A histidine in a conserved His-x-Thr motif marks the site on this target, an RNA 2',3'-cyclic phosphodiesterase from Bacillaceae. Around it lie aromatic side chains and loops rich in lysine and arginine.

Target sequence: MQLPHYFIAVPLNKECQQWLSSWQEKLKQYFSYKVWPDPLDLHITLKFLGPVSNEVLQPLIQQLRNQNTSFAFNISIQSLGMFGNPRKPRVLWAGIEENNEELSKLQKKVEFACKEQGFKAENRPYRPHITLGKKWLEQKGERTVTSLHENFQDRMNMIVDAFVIFQIHPSKSPKYEVVELFYLNRGD

The starting design is an 86-residue minibinder: MSFKDMSEEELRKELKDEAELYLDFIDQVAAGNLASYGEIESEEEEDGEKYTFLLDGNAKLIIIEDDGSITVTFDNEDESVTIELN

Predicted starting complex, target first:
């Protein structure tokens, strides 16, 4: 029997969800992808945990609360990007440009708490993003993803004032359930 | 986990749900943001990729993506089951 699967993420507010849903609708005019995440499931991943027993999850929650020293900060969501083969990108995403330092610091604190609870550390640089489309199927015209960057130059600011633990429910839509919420500190 | 008491429909659903959980991590491999709950090995085949997730108890979940087809194998010391998802 499979254990519940979790990940740690910054959730998006409703305004950002609606704005990025509009990006998804524009992108659908050019590309066919197998999955376009529900706008309610859009997020910025901090750490994937995978299958986790309750005996491991509860100490991790306490570790995250005890080490939650980050202050709230702003991010700018902007820029269309891609991962994978440039001709058939596996993933389309919206980027995070400003405040990478504060988001990176938050991710490092989350990574450290997870490492102390026995989760393996990530060796690669953290690359924050918001997945908009997954698994390429076909191109619906002549425009490539690279050529569309000019059409996605608008941006939206969002405050990061919390992070969450999501549980994944693959049979549902939306499929991510908040099981724990961690408010960041308010600063001057 | 034992599959010998499952119908084909129950088995397919169980392995599909399992594979979808791990497919979310495959996008993170492309992004360089790996989740560290098991070892992930990826091999590029000509037009496809193979992902092996090492699970507790020496079990493995192997996902092969090839041009729209997804094959999932769950393998442990006692059982090995493979299904194709579409």
């Amino acid at each position: 029997m499979q254990l519940p699967h979790y990940f740690i993420a910054v959730p998006l507010n409703k305004e950002c969800q609606q704005w990025l849903s509009s990006w998804q609708e524009k992108l659908k005019q050019y590309f066919s992808y197998k999955v376009w995440p529900d706008p309610l499931d859009l997020h910025i991943t901090l750490k994937f945990l995978g299958p986790v027993s309750n005996e491991v999850l509860q100490p991790l929650i306490q570790q995250l609360r005890n080490q939650n020293t980050s202050f709230a900060f702003n991010i700018s969501i902007q820029s269309l990007g891609m991962f994978g083969n440039p001709r058939k990108p596996r993933v389309l995403w919206a980027g995070i440009e400003e405040n990478n330092e504060e988001l990176s610091k938050l991710q490092k604190k989350v990574e450290f708490a997870c490492k102390e609870q026995g989760f393996k550390a990530e060796n690669r640089p953290y690359r924050p993003h918001i997945t908009l489309g997954k698994k390429w199927l076909e191109q619906k015209g002549e425009r490539t993803v690279t050529s569309l960057h000019e059409n996605f130059q608008d941006r939206m600011n969002m405050i990061v004032d919390a992070f969450v633990i999501f549980q994944i429910h693959p049979s549902k839509s939306p499929k991510y359930e908040v099981v724990e919420l961690f408010y960041l500190n308010r600063g001057d | 986990m034992s599959f010998k008491d499952m119908s084909e429909e129950e088995l397919r659903k169980e392995l599909k749900d399992e594979a979808e959980l791990y497919l979310d991590f495959i996008d993170q491999v492309a992004a360089g943001n790996l989740a560290s709950y098991g070892e992930i090995e990826s091999e590029e085949e000509e037009d496809g990729e193979k992902y092996t997730f090492l699970l507790d108890g020496n079990a493995k979940l192997i996902i092969i993506e090839d041009d729209g087809s997804i094959t999932v194998t769950f393998d442990n010391e006692d059982e090995s089951v493979t299904i194709e998802l579409n």

All structures and outcomes here are computed, and none has been confirmed by experiment. Each trial alters the working design, the best binder so far.

The first trial, E18L, replaces a glutamate in the binder's first helix whose contacts are unknown, since the starting design cannot be placed reliably on the target. The change is predicted to improve binding and is kept. Leu18 only grazes target Gln2, too little to explain the gain.

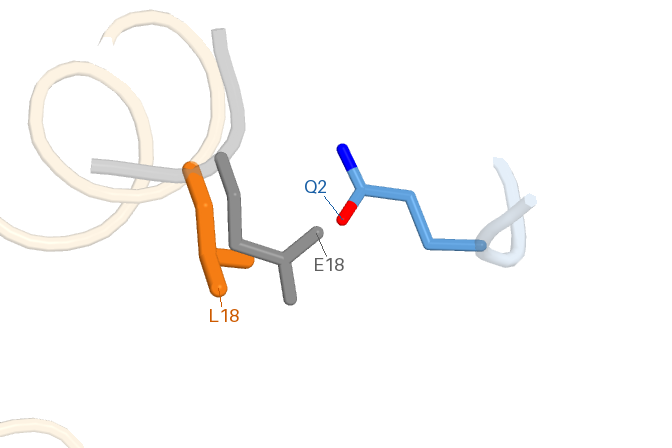
E18L beside target Gln2, with the old side chain gray, the new one orange and the target blue. Each close-up shows one of several predicted models, with close polar atoms joined by dashes; some don't hold up in repeat predictions, and the text doesn't count them.

G32S/E65K alters a loop glycine that brushes target Arg124 and Arg127, and a strand glutamate that forms salt bridges with target Arg90 and Lys135. The predicted effect is negative, and the pair is dropped. The binder's position becomes uncertain, plausibly because lysine faces like charges, though the serine may contribute.

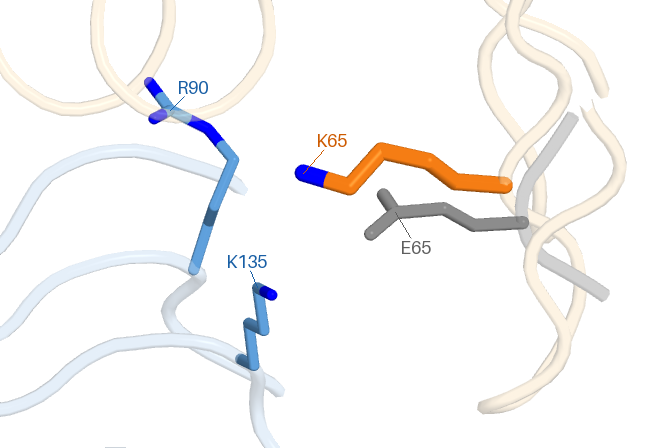
E65K with target Arg90 and Lys135.

L23E/E49I changes a helix leucine and a strand glutamate, both at the fringe of target Arg90. The pair is predicted to be advantageous and enters the working design. Glu23 forms a salt bridge with target Lys175, and Ile49 lies against Arg90. Binder Tyr22 gains contacts with target His5 and Phe48, while binder Asp24 loses its salt bridges. Either change could account for the benefit.

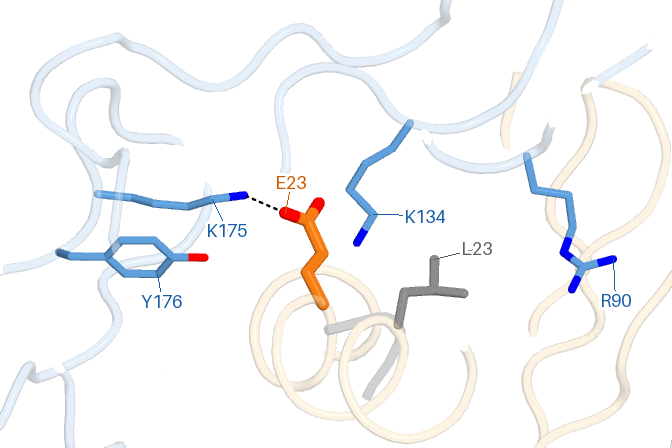
L23E with target Arg90, Lys134, Lys175 and Tyr176.

Y22M/G32N replaces the helix tyrosine, which hydrogen-bonds to target His5 and rests on Phe48, and the glycine whose backbone now bonds to target Arg124. This is predicted to impair binding severely and is discarded. No reliable placement remains, perhaps through loss of the ring or of glycine's flexibility.

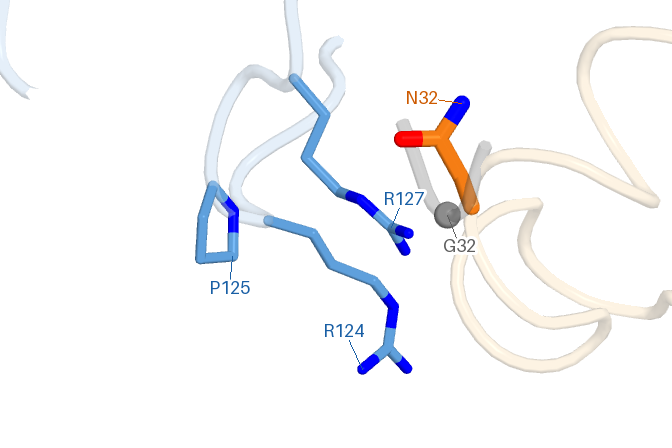
G32N with target Arg124, Pro125 and Arg127.

S69F puts phenylalanine in the binder's fourth strand, where serine has no lasting contact with the target. The predicted effect is strongly negative, so serine stays. The complex becomes ill defined, a result the contacts do not explain.

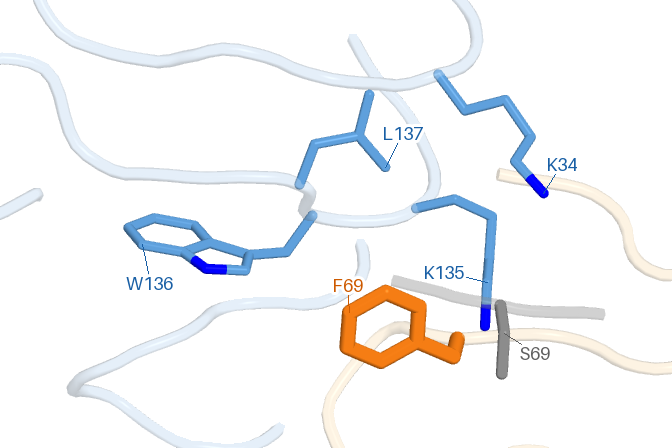
S69F with target Lys34, Lys135, Trp136 and Leu137.

D27K/D67K reverses two charges. Helix residue Asp27 hydrogen-bonds to target Thr131 and pairs with target Lys134, while the binder's loop residue Asp67 pairs with target Lys88. The combination is predicted to be highly damaging and is rejected. The binder finds no settled position, probably because attraction to the target's lysines turns into repulsion at one or both sites.

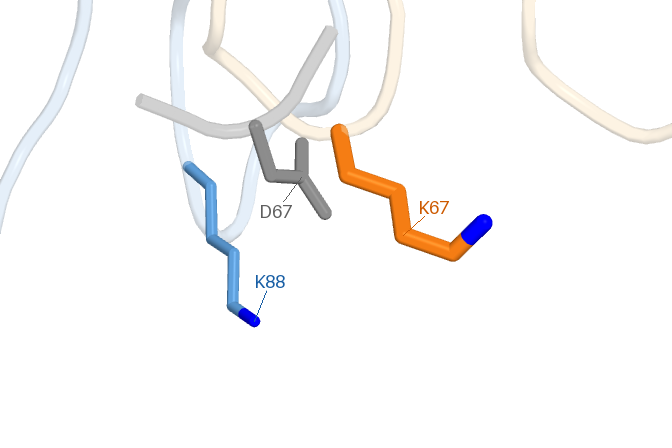
D67K beside target Lys88.

D24Y/Q28N changes helix residues that both touch and hydrogen-bond to target Thr45, with Asp24 also reaching target Phe7 and His43. Predicted binding suffers greatly, and neither change is kept. The placement is now doubtful. Tyrosine may crowd this polar spot, or asparagine may fall short of the threonine.

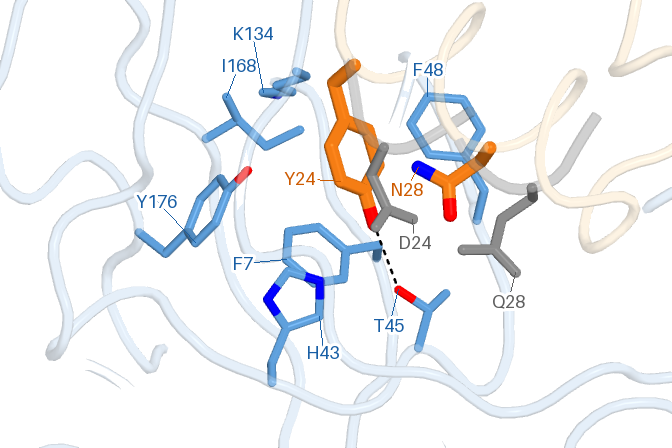
D24Y/Q28N with target Phe7, His43, Thr45 and their neighbours.

In N33W/E65Q, the loop asparagine lies against target Tyr126 and Arg127 and bonds to the latter's backbone, while the glutamate now only skims target Arg90 and Lys135. The pair is predicted to be very damaging and is set aside. No dependable complex emerges. Tryptophan's bulk and the lost charge are both possible causes.

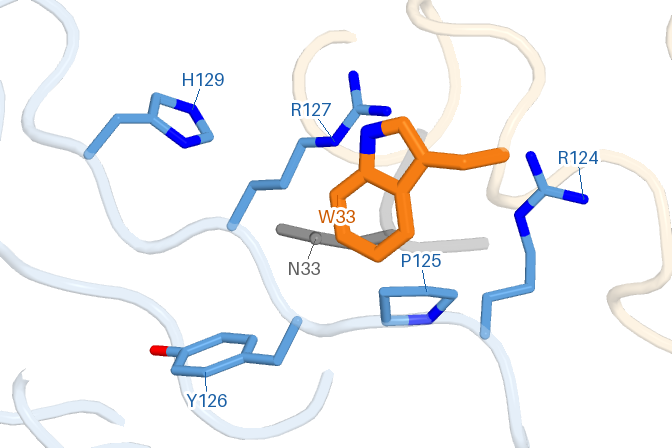
N33W with target Arg124, Tyr126, Arg127 and His129.

L21V/Y22S shortens adjacent helix residues: the leucine contacts target His5, Ile168 and Pro170, and the tyrosine contacts target His5 and Phe48. The predicted effect is sharply negative, and the working design stands. The binder can no longer be placed with confidence, suggesting that the smaller side chains leave this largely nonpolar patch uncovered.

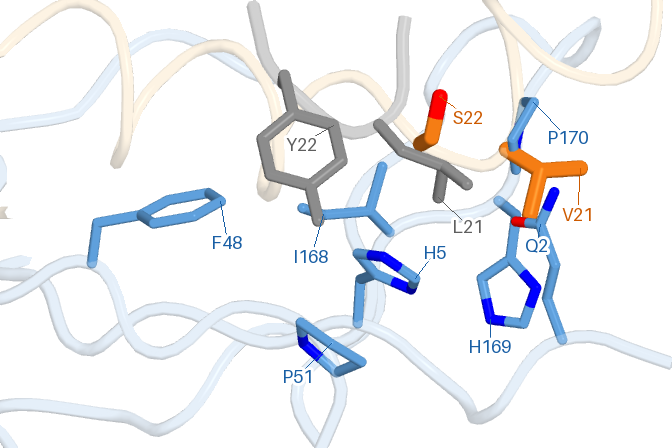
L21V/Y22S with target His5, Phe48, Ile168 and Pro170.

E14V/I49N alters a helix glutamate in faint contact with target Gln2 and the isoleucine against target Arg90. It is predicted to impair binding greatly and is not retained. The binding position is unresolved. Asparagine may be a poor partner for the arginine's hydrocarbon stem, although the valine's share is unknown.

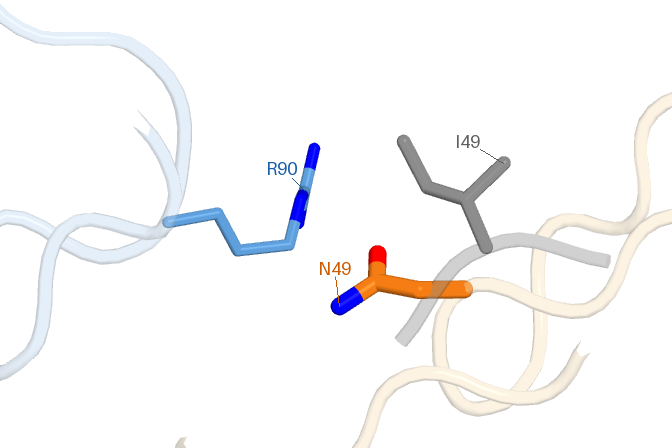
I49N beside target Arg90.

D27N swaps acid for amide in the residue that bonds to target Thr131 and Lys134. This is predicted to be severely damaging, so aspartate remains. The variant has no trustworthy placement. Since the shape hardly changes, the carboxylate itself seems necessary, for its charge or as a hydrogen-bond acceptor.

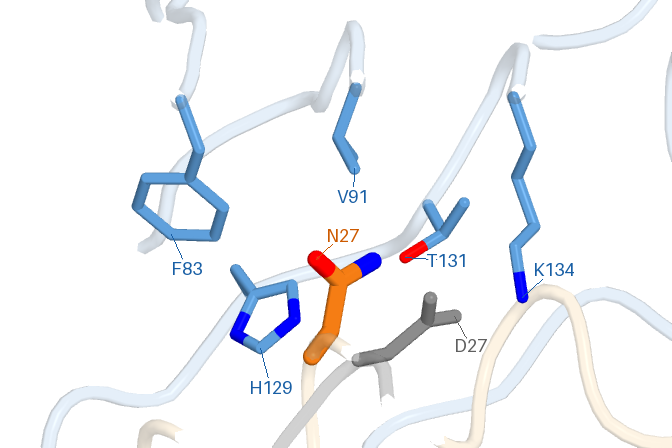
D27N with target His129, Thr131 and Lys134.

L21M/I49F exchanges the leucine on target His5, Ile168 and Pro170, and the isoleucine on target Arg90. The predicted effect is positive, and both changes carry forward. Met21 keeps His5 and Pro170 and trades Ile168 for target Gln2, while Phe49 stays on Arg90. A flexible methionine may fit better, or an aromatic ring may suit the arginine, but the trial cannot separate them.

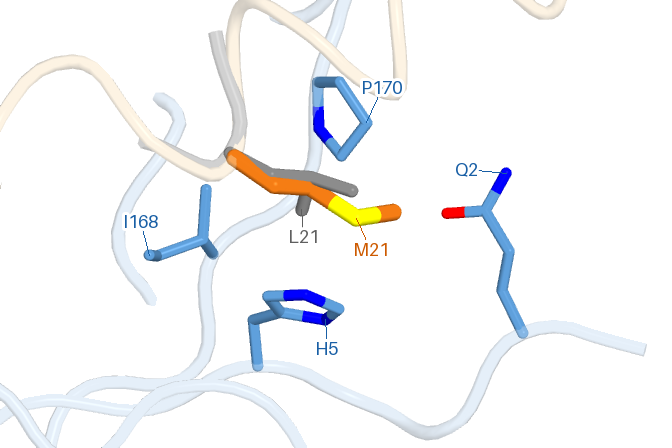
L21M with target Gln2, His5, Ile168 and Pro170.

M1Y/L85R changes both ends of the binder, where methionine leans on target Gln2 and leucine just reaches target Lys34. The pair is predicted to impair binding heavily and is dropped. Tyr1 still meets Gln2, and Arg85 brushes target Lys135. Contacts form elsewhere, but binder Tyr22 loses its hydrogen bond to target His5. That loss, or added positive charge near a lysine, may be responsible.

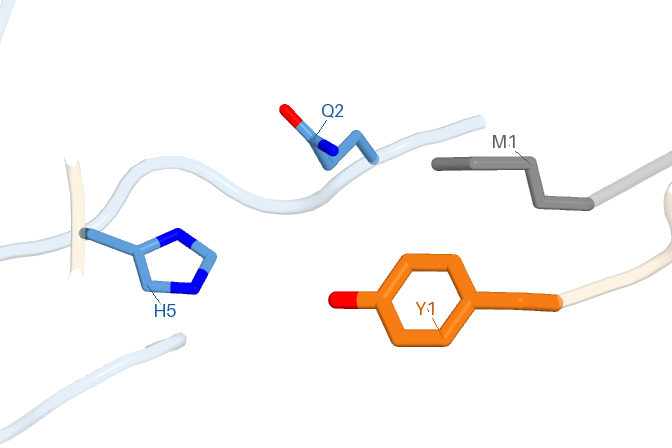
M1Y with target Gln2 and His5.

Y22L changes only the tyrosine that engages target His5 and Phe48. The predicted effect is strongly negative, and tyrosine is retained. As in the trials with methionine and serine here, the complex is uncertain. Hydrophobicity alone appears insufficient without the ring, its hydroxyl or both.

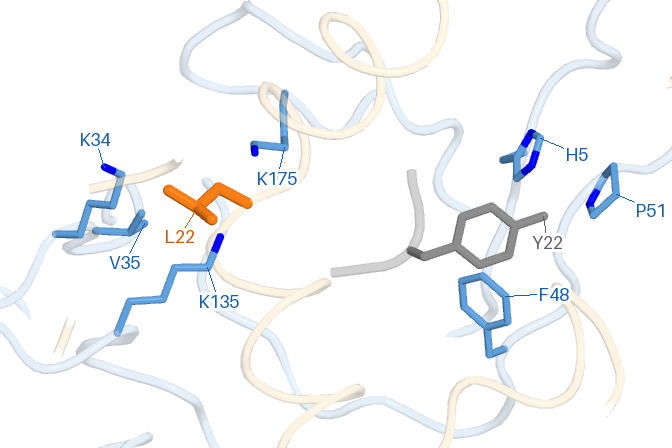
Y22L with target His5, Phe48 and Pro51.

A31L/I70E replaces a helix alanine touching target Phe83 and a strand isoleucine touching target Lys135. The pair is predicted to improve binding and joins the working design. Leu31 reaches target Arg127 and His129, and Glu70 forms a salt bridge with Lys135. Binder Asp24 regains its bridges to target Lys134 and Lys175, as binder Glu23 gives up Lys175. Fuller packing and better charge matching may both contribute.

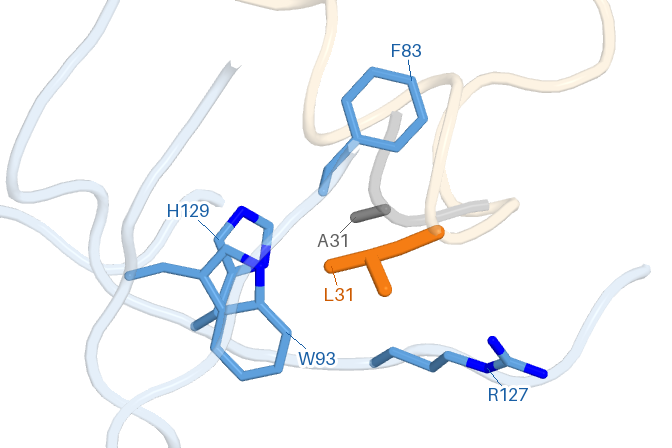
A31L with target Phe83, Trp93, Arg127 and His129.

S36W/E65W replaces a loop serine, which touches target Lys120 and hydrogen-bonds to target Glu122, and the glutamate paired with target Arg90. It is predicted to be highly damaging and is discarded. The binder shifts: Trp36 only grazes Lys120, and Trp65 settles against target Lys34, Lys135 and Leu137. The new packing apparently cannot make up for the lost polar bonds.

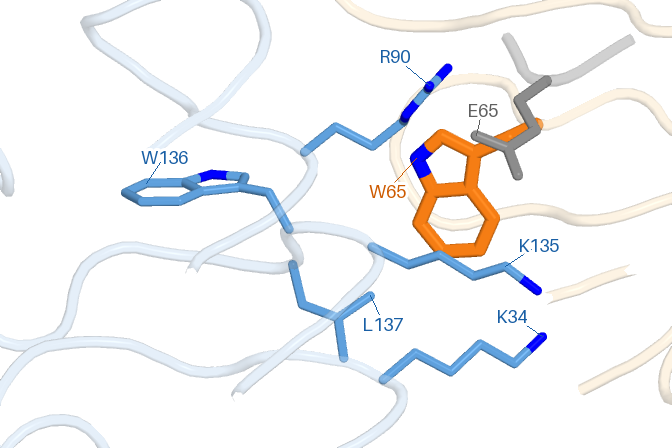
E65W with target Lys34, Arg90, Lys135 and Leu137.

F3Y adds a hydroxyl to a binder loop residue with no persistent target contact. The predicted effect is negative, and phenylalanine stays. Tyr3 hydrogen-bonds to target Gln2, but binder Met1 leaves that residue, and binder Asp47 and Phe49 lose interactions with target Asn85 and Gly84, respectively. The new bond seems to cost more than it supplies.

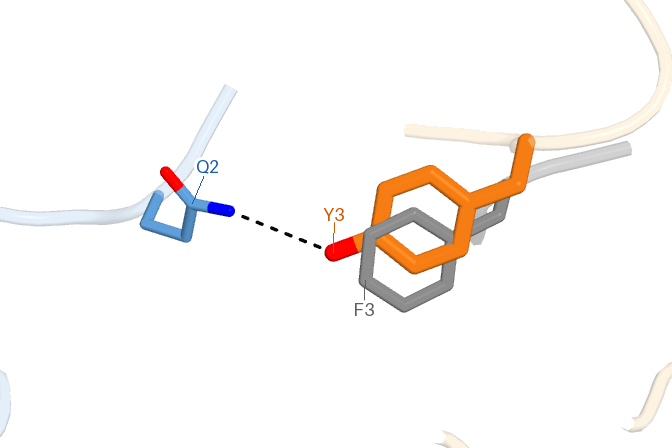
F3Y beside target Gln2.

E20I replaces a helix glutamate that rests on target Pro170, hydrogen-bonds to target Ser171 and pairs with target Lys175. It is predicted to impair binding severely and is rejected. Ile20 keeps only the proline contact, and binder Tyr22 and Phe25 also lose interactions. The glutamate's polar bonds probably help hold the helix in place.

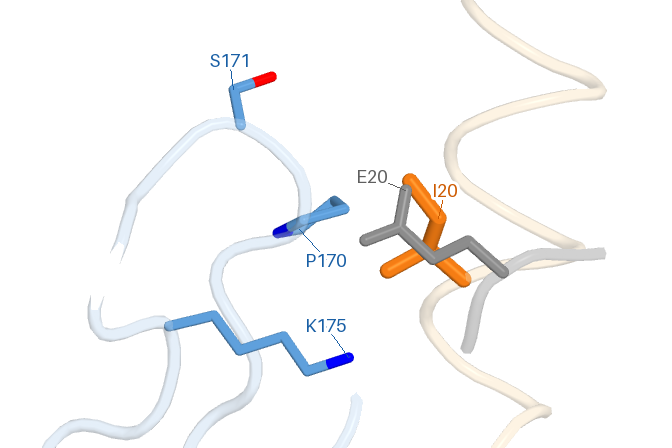
E20I with target Pro170, Ser171 and Lys175.

The best design carries E18L/L21M/L23E/A31L/E49F/I70E. It has a confidently modelled interface and is predicted to bind far better than the start.

Final sequence: MSFKDMSEEELRKELKDLAEMYEDFIDQVALGNLASYGEIESEEEEDGFKYTFLLDGNAKLIIIEDDGSETVTFDNEDESVTIELN

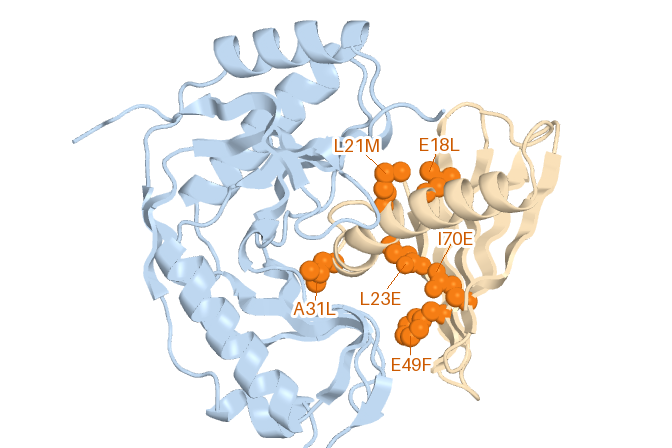
The final complex, with the target pale blue, the binder pale orange and side chains that differ from the start as orange spheres.

For this target, the predictions favor a binder whose first helix combines acidic and nonpolar side chains. Single changes give the clearest support to Glu20 beside target Ser171 and Lys175, Tyr22 against target His5 and Phe48, and Asp27, which ends up bonded to target His129 and Thr131.

Paired changes suggest, less firmly, nonpolar residues at binder positions 21 and 31, a hydrophobic or aromatic one at 49 against target Arg90, and acids at 23, 24, 65 and 70 facing the target's basic side chains. Leucine is favored over glutamate at 18, for unclear reasons.

The predictions disfavor positive charge near the target's lysines and arginines, removal of the helix's anchoring carboxylates or tyrosine, and bulky aromatics in place of the small polar residues at binder positions 24, 33, 36 and 69, though only the last of those four is tested alone.